Side-chain swaps in a nanobody against a bacterial addiction module killer protein

The site on this bacterial addiction module killer protein poses a mixed chemical problem. Small alanines and valines on a helical surface lie beside aromatic rings, polar groups and charged side chains. A binder has to cover the nonpolar parts while compensating any polar group that it strips of water.

Target sequence: MDKRVEVIEALDVYGNSPYQEWFDSLDAVTAARVVVYVERVIQGNHSNVAPIGAGLSEIKMDFGPGHRVYFGTRGKNLMILLGGSGKNGQSKAIASAKRLWKEYMATAKVSRKSK

Starting nanobody (VHH): EVQLVESGGGLVQPGGSLTLSCAASGFDFSTAIMAWYRQAPGKKRELVAGINSDGSTSYMDSVKGRFTISRDNAKNSVYLQMNSLRAEDTAVYYCAAIYYVNGNYKLYWGQGTLVTVSS

Here is the predicted structure of the unmutated complex.
Amino acid sequence: MDKRVEVIEALDVYGNSPYQEWFDSLDAVTAARVVVYVERVIQGNHSNVAPIGAGLSEIKMDFGPGHRVYFGTRGKNLMILLGGSGKNGQSKAIASAKRLWKEYMATAKVSRKSK
Amino acid sequence: EVQLVESGGGLVQPGGSLTLSCAASGFDFSTAIMAWYRQAPGKKRELVAGINSDGSTSYMDSVKGRFTISRDNAKNSVYLQMNSLRAEDTAVYYCAAIYYVNGNYKLYWGQGTLVTVSS
Repeated sequence: MDKRVEVIEALDVYGNSPYQEWFDSLDAVTAARVVVYVERVIQGNHSNVAPIGAGLSEIKMDFGPGHRVYFGTRGKNLMILLGGSGKNGQSKAIASAKRLWKEYMATAKVSRKSK
Repeated sequence: EVQLVESGGGLVQPGGSLTLSCAASGFDFSTAIMAWYRQAPGKKRELVAGINSDGSTSYMDSVKGRFTISRDNAKNSVYLQMNSLRAEDTAVYYCAAIYYVNGNYKLYWGQGTLVTVSS
């Protein structure tokens, strides 16, 4: 309970965050809702979480066009945001998240640059 | 550190108007997304309106046409103009800030201000 899950965004080899690029494209009410859903997962509420393969998961958000956030974890205390999509872009976004995760695990030091 | 202080709540008659204010400090306000939420007794906290750092606004359907969100970056403040108030708008209204820090977006809440719409 007292040990907080740390959240970071995975960076690609150029130092860009695909999650941030997607998040910055959202309108304000959508962005606010996404952050609340991510906070629920941080607090241990996994009722909207489902696996997507390769050890990764998605947060299914039941508002608007059905947004998804893709993430991986390291241990119990680190959540790594890999991207997001609307309902219609899921297959491409999942493939991209899996690719980014593989890169992240191979170059783990890049994943903690903001710390 | 981060502080969000709402004001302007009170008792108002149906059909009336009220302006809420939220003063922010402890973060880079100009880059933040700001939002208003509300919580009626016995209900879940619900989103009302949001405003991006570039000033673009968005609203939930229940308040479109009646409420207007705005921001003043010089005063580190966000506002909610509420017109044509109804009994169902009675709630504690919360200012929220979403901003990028330490590699992700964080959400912070104010203390809330009570709005009562009653004759």

Numbering runs sequentially along each chain and follows no antibody scheme. All structures and effects here come from computation, with nothing measured by experiment. Each mutant is compared with its parent, the best design up to that point.

In the starting model, the nanobody's I33, L47, N52, S58 and M60 gather around the target stretch from D27 to R33. Its CDR3 loop rests on target A32 and V35 and reaches across to V7, E9, Q20, F23 and D24.

After I98R, the binder is predicted to hold the target far more loosely than the parent does. I98, in CDR3, lies against target A32, and the mutant yields no reliable bound structure. A long, charged side chain is probably hard to accommodate on this nonpolar patch.

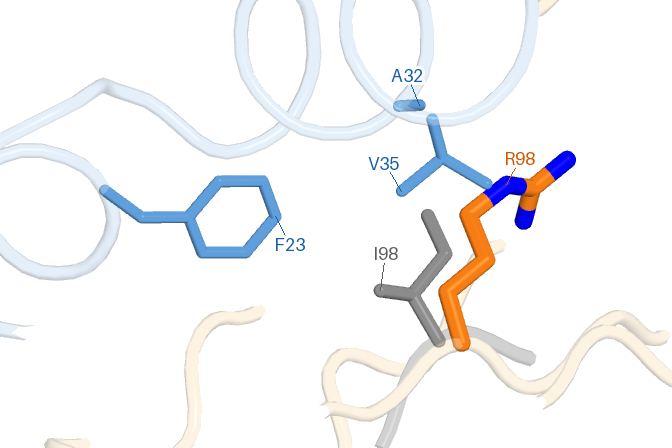
I98R beside target F23, A32 and V35, with the old side chain in gray, the new one in orange and target residues in blue. The close-ups each come from a single predicted structure, whose polar contacts are dashed; the discussion ignores those that don't recur across predictions.

The double swap G50L and Y100N is computed to be a strongly affinity-reducing change. In the parent, G50 of CDR2 just grazes target A28 and V29, while Y100 of CDR3 hydrogen-bonds to target E9 and leans on Q20. The mutant cannot be placed with confidence. Crowding at position 50 or loss of the tyrosine contacts could be responsible, and this pair alone cannot tell them apart.

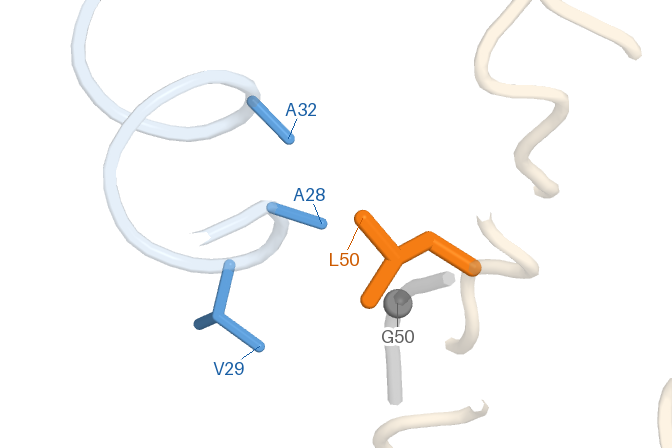
G50L with target A28, V29 and A32.

Predicted binding after G50I, S58R and Y105M is much worse than the parent's. S58, in CDR2, hydrogen-bonds to the backbone of target V29. Y105, in CDR3, sits against target Q20 and F23 and hydrogen-bonds to D24. The swaps remove both hydroxyls and add bulk to CDR2, but without a dependable model of the complex none can be singled out.

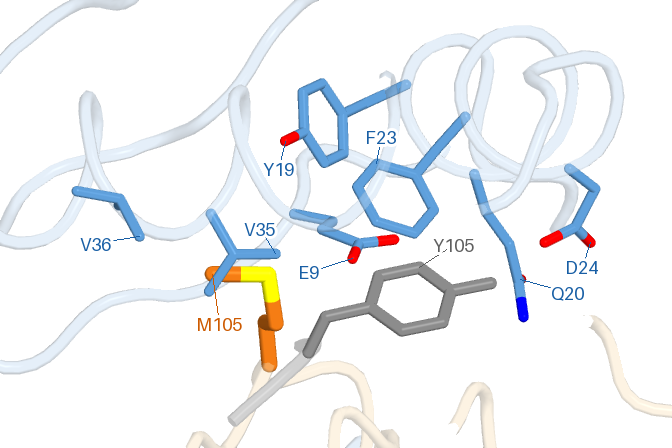
Y105M overlaid on the parent's pose, near target Q20, F23 and D24.

If Y100N is made alone, binding is expected to be comparable, and the parent stays. The shorter asparagine hardly reaches target E9 and Q20, and binder N104 loses its hydrogen bond to the backbone of target V7. The tyrosine's contacts therefore seem to add little, which points to G50L as the main problem in the earlier pair.

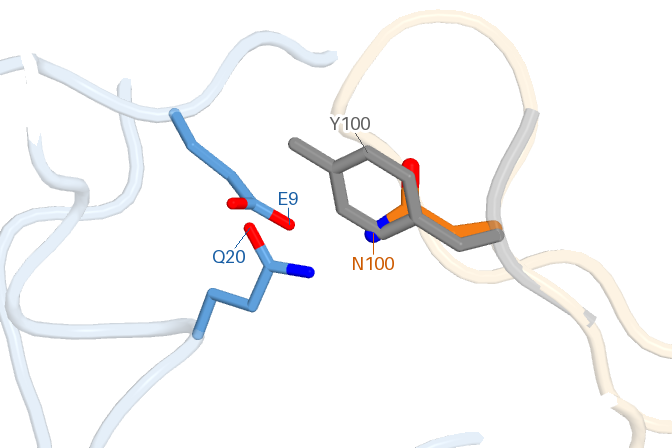
Y100N with target E9 and Q20.

Consider G103K. Relative to the parent, modelled affinity is neither raised nor lowered. The CDR3 glycine only brushes target I8 and E9, whereas the lysine forms a backbone-to-backbone hydrogen bond with E9. That bond makes no use of the new charge and brings no evident net gain, so the swap is not kept.

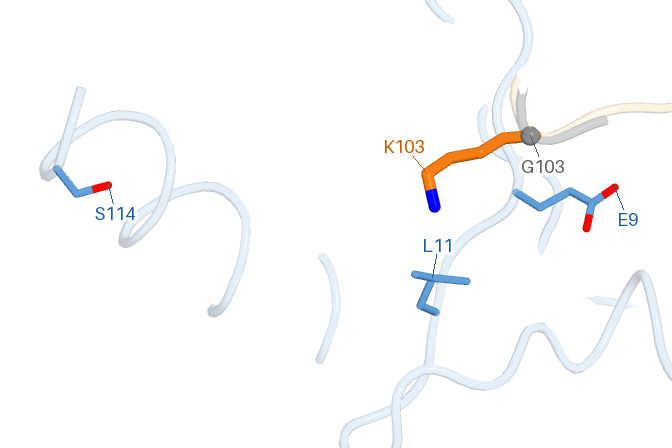
G103K with target E9, L11 and S114.

After Y100E, the binder's predicted hold is far looser than the parent's. No trustworthy pose emerges. Since asparagine is tolerated here, losing the ring is an unlikely explanation. More plausibly, the new carboxylate is repelled by target E9, the tyrosine's former hydrogen-bond partner.

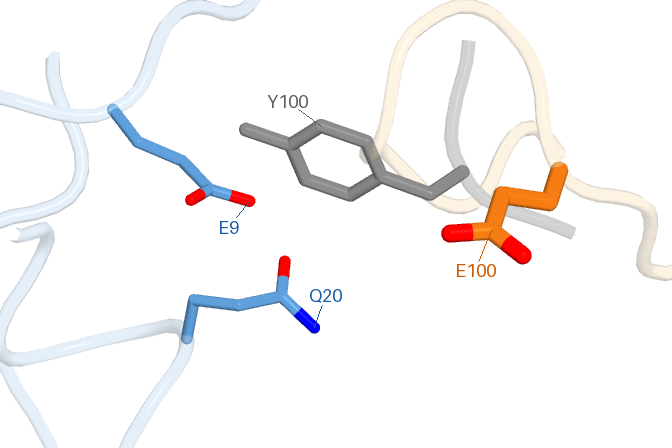
Y100E with target E9 and Q20.

S58M is computed to reduce affinity sharply. The serine nestles against target D27 and V29, close enough to hydrogen-bond to the main chain. Methionine is longer and has no hydroxyl, so it probably fits poorly in that space, although its own placement is uncertain.

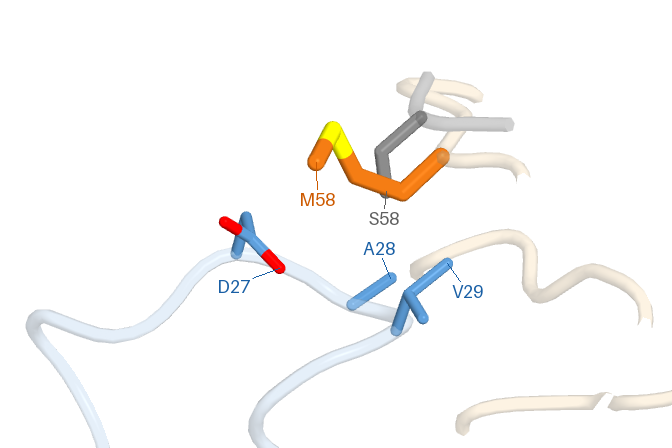
S58M with target D27, A28 and V29.

Binding after Y59D, Y100P and Y105F is predicted to be worse than the parent's. Y59, in CDR2, has only a glancing contact with target V29, and aspartate adds a charge there. Proline constrains the CDR3 backbone and gives up the bond to target E9, while phenylalanine keeps a ring but cannot hydrogen-bond to target D24. The mutant's pose is unresolved, as is each swap's share of the loss.

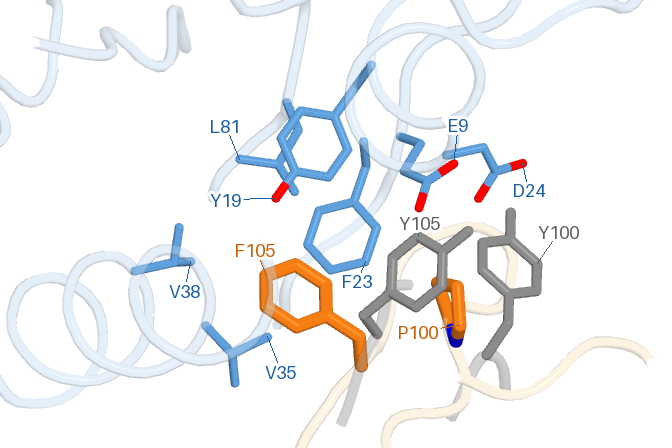
Y105F and Y100P near target E9, Y19, F23 and D24.

If Y100R is made, binding is expected to be better. Arginine replaces the tyrosine's hydrogen bond to target E9 with a salt bridge, and it both touches and hydrogen-bonds to Q20. The gain comes although binder M60 leaves target R33, binder Y105 leaves target Q20, and binder N104 loses its bond to target V7. Charge offers a consistent reading of the single swaps here: opposite E9, neutral is tolerated, negative is penalized and positive is favored. This mutant becomes the parent.

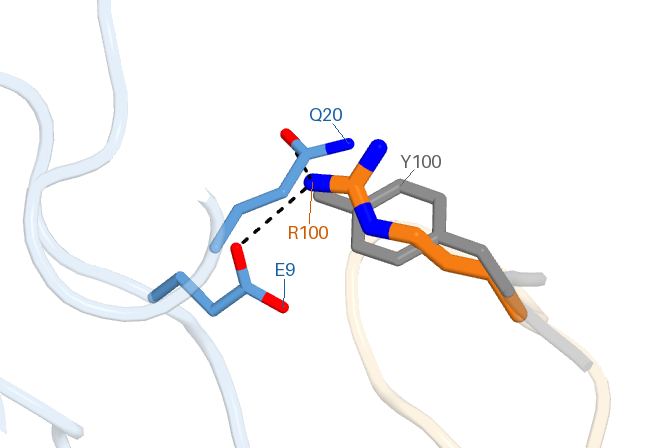
Y100R with target E9 and Q20.

Consider I33Y, Y105S and K106Q together. Predicted affinity falls far below the parent's. I33, in CDR1, rests on target A28; binder Y105 now lies against target Y19 and F23 while bonding to D24; and K106, in CDR3, skims target V35. The mutant has no convincing pose. Serine is too short to replace the ring, and tyrosine may crowd position 33, but the effects are not separated.

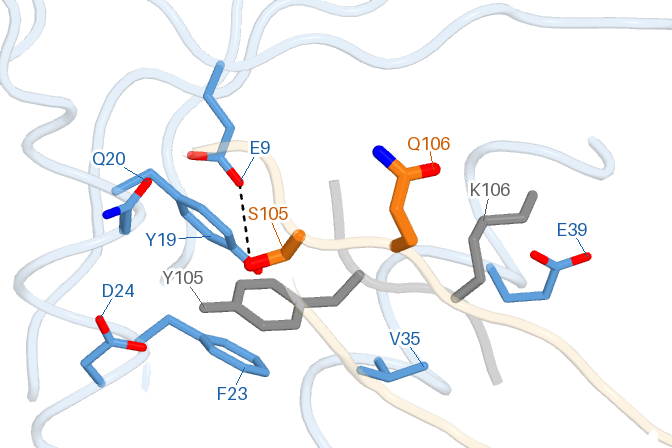
Y105S and K106Q near target Y19, F23, D24 and V35.

After Y105D, the binder is modelled to grip far more loosely than the parent. No bound arrangement is well supported. The likely cost is twofold, since the aromatic contact with target Y19 and F23 goes and an acid replaces the group that hydrogen-bonds to the acidic D24.

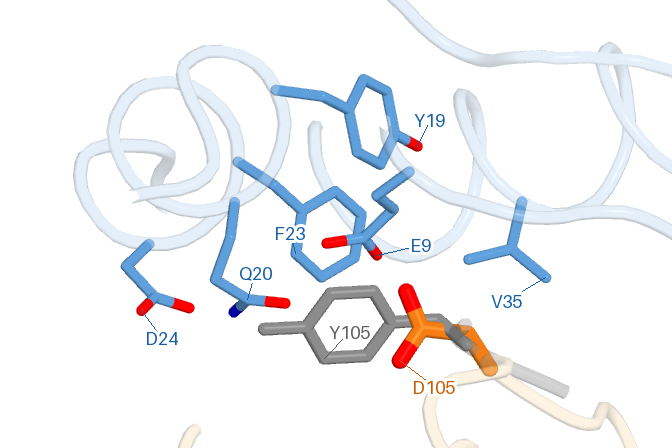
Y105D near target Y19, F23 and D24.

G50L on its own is a strongly affinity-reducing change in the prediction. Leucine here is thus enough to leave the complex without a credible pose. The glycine's faint contact with target A28 and V29 probably reflects a close approach that leaves no room for a large side chain, which fits every mutant with leucine or isoleucine here.

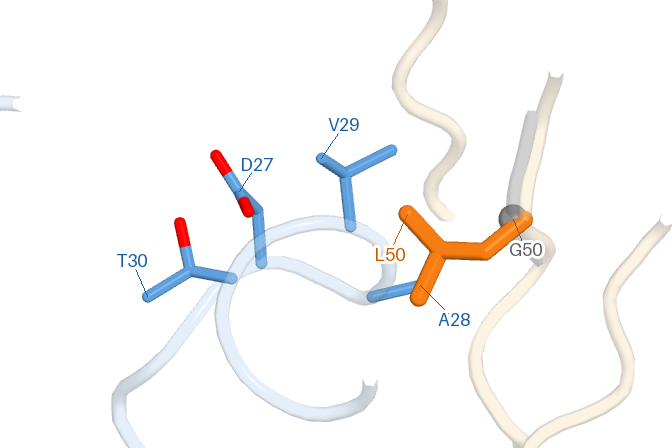
G50L overlaid on the parent's pose, beside target D27, A28, V29 and T30.

Computed binding after N52R and G103E is better than the parent's. N52, in CDR2, touches only target A28. Arginine keeps that contact, extends to a salt bridge with D24 and hydrogen-bonds to the backbone of L26. Binder E103 makes the same kind of backbone bond to target E9 that lysine made without benefit. R52 is therefore the likelier contributor, though no mutant isolates it. Both swaps are carried forward.

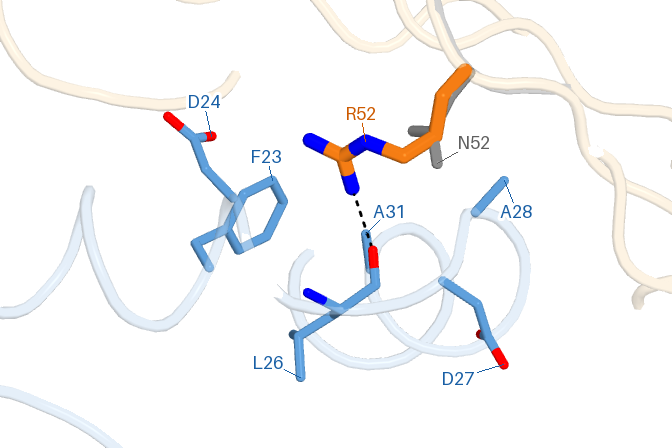
N52R near target D24, L26 and A28.

If Y99I, R100F and L107M are made, binding is expected to be much poorer. Within CDR3, position 99 has no stable target contact before or after, and methionine at 107 keeps the leucine's contact with target V35 while adding A32. F100 still lies against target Q20, but the hydrogen bond to it and the salt bridge to E9 are gone. That loss is the most visible suspect, although the other swaps may contribute.

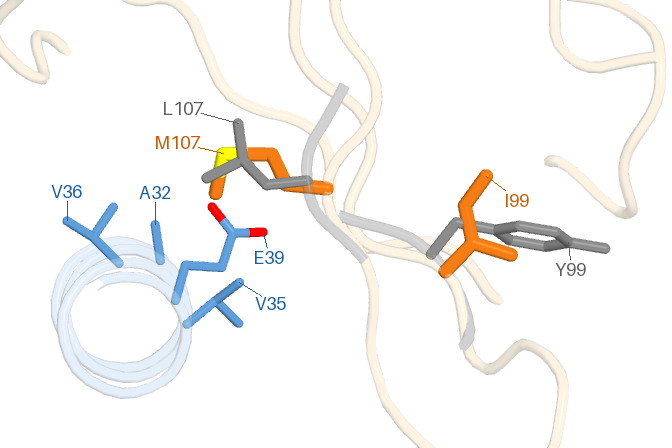
L107M and Y99I with target A32, V35, V36 and E39.

Consider Y99T, N104T and Y105W. Relative to the parent, predicted affinity is raised. Position 99 still makes no lasting contact. Binder T104 keeps the asparagine's contact with target V7 and adds packing and a hydrogen bond to E9, while binder E103 loses its backbone bond to that residue. W105 stays on target F23 but gives up Y19 and the bond to D24. The threonine's new contacts may outweigh these losses, but the gain belongs to the set, and all three swaps enter the parent.

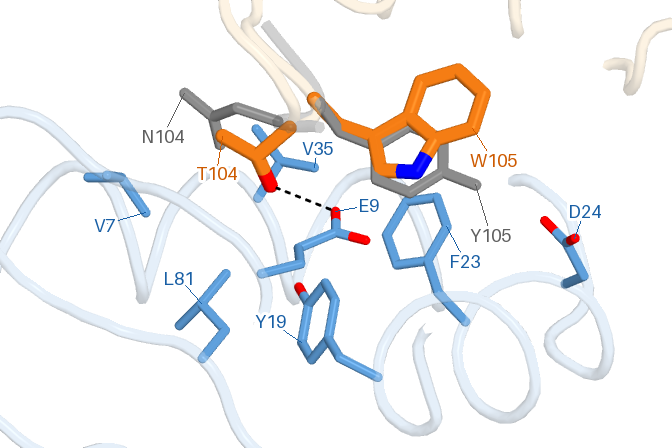
Y105W and N104T near target V7, E9, Y19, F23 and D24.

After S53R and D54G, the binder is predicted to hold on more loosely than the parent does. Neither CDR2 position has a steady contact with the target in either form, so the contacts do not explain the result.

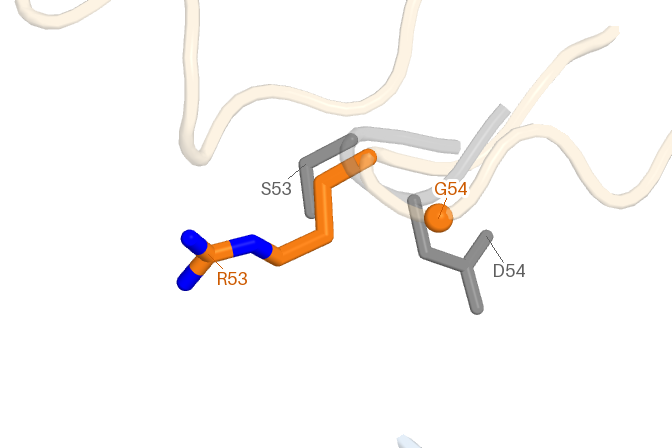
S53R and D54G, with no target residue near enough to be drawn.

The reversion W105Y is computed to be an affinity-enhancing change. Tyrosine keeps the contact with target F23, adds Q20 and restores the hydrogen bond to D24. Elsewhere, binder R52 loses a hydrogen bond to the target F23 backbone, and binder R100 loses its hydrogen bond to target Q20. A ring tipped with a hydroxyl seems to suit this spot better than the larger indole, which suggests that the earlier triple swap gained in spite of its tryptophan. This mutant becomes the parent.

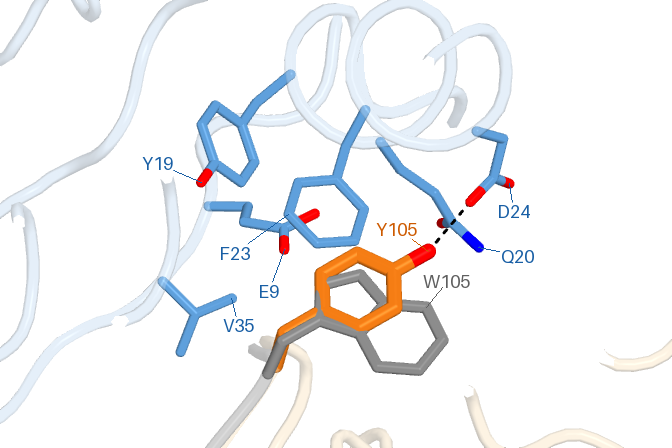
W105Y near target Q20, F23 and D24.

Predicted binding after I98Y is far worse than the parent's. The isoleucine lies against target A32 and V35, whereas tyrosine keeps V35 and trades A32 for F23. Binder I33 also comes away from target A28. A regained bond from binder R52 to the target F23 backbone, and contact between binder M60 and target R33, do not compensate. The larger ring probably disturbs the close fit over the two alanines.

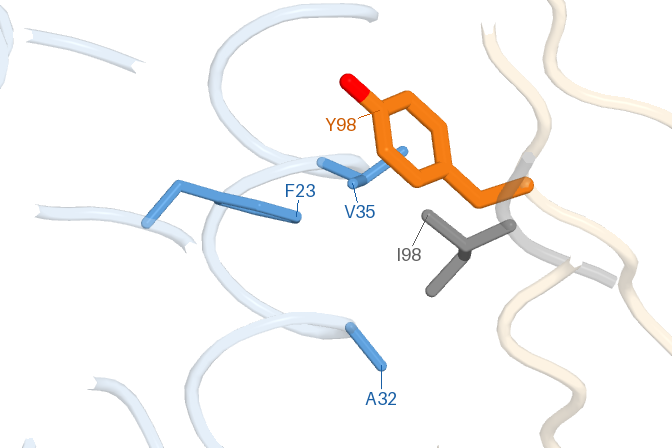
I98Y with target F23, A32 and V35.

The best design overall is the parent left by the W105Y reversion. It differs from the start by N52R, Y99T, Y100R, G103E and N104T, and is predicted to bind far better, with a confidently modelled interface.

Final sequence: EVQLVESGGGLVQPGGSLTLSCAASGFDFSTAIMAWYRQAPGKKRELVAGIRSDGSTSYMDSVKGRFTISRDNAKNSVYLQMNSLRAEDTAVYYCAAITRVNETYKLYWGQGTLVTVSS

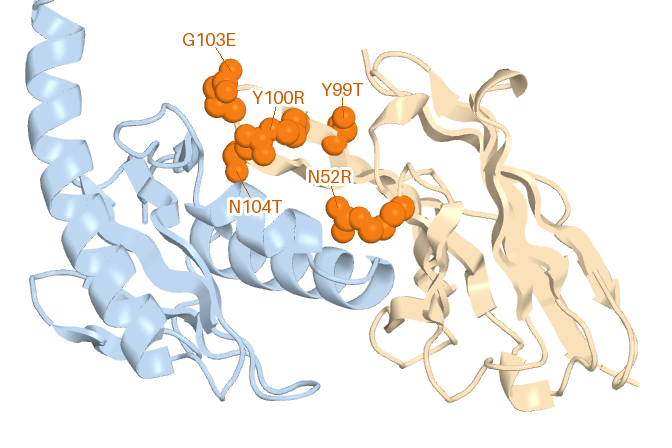
The whole final complex, with the target in pale blue, the binder in pale orange and side chains that differ from the start as orange spheres.

The predictions favor a binder that fits closely over the target's small nonpolar residues and supplies partners for its acids. Binder I33, L47, M60 and I98 cover the patch formed by target A28, V29, A32 and V35, with isoleucine preferred to arginine or tyrosine at 98. Beside target A28 and V29, small residues fare best: glycine at binder position 50, and serine at 58 to hydrogen-bond to the target backbone.

For target E9, the models favor arginine at binder position 100. For target F23 and D24, they favor tyrosine at 105, which offers both a ring and a hydrogen-bond donor. Arginine at 52, facing target D24, and threonine at 104, facing target E9, fit the same pattern, though each is tested only alongside other swaps. The changes to avoid, on these predictions, are acids at binder positions 100 and 105 and added bulk at 50, 58 and 98.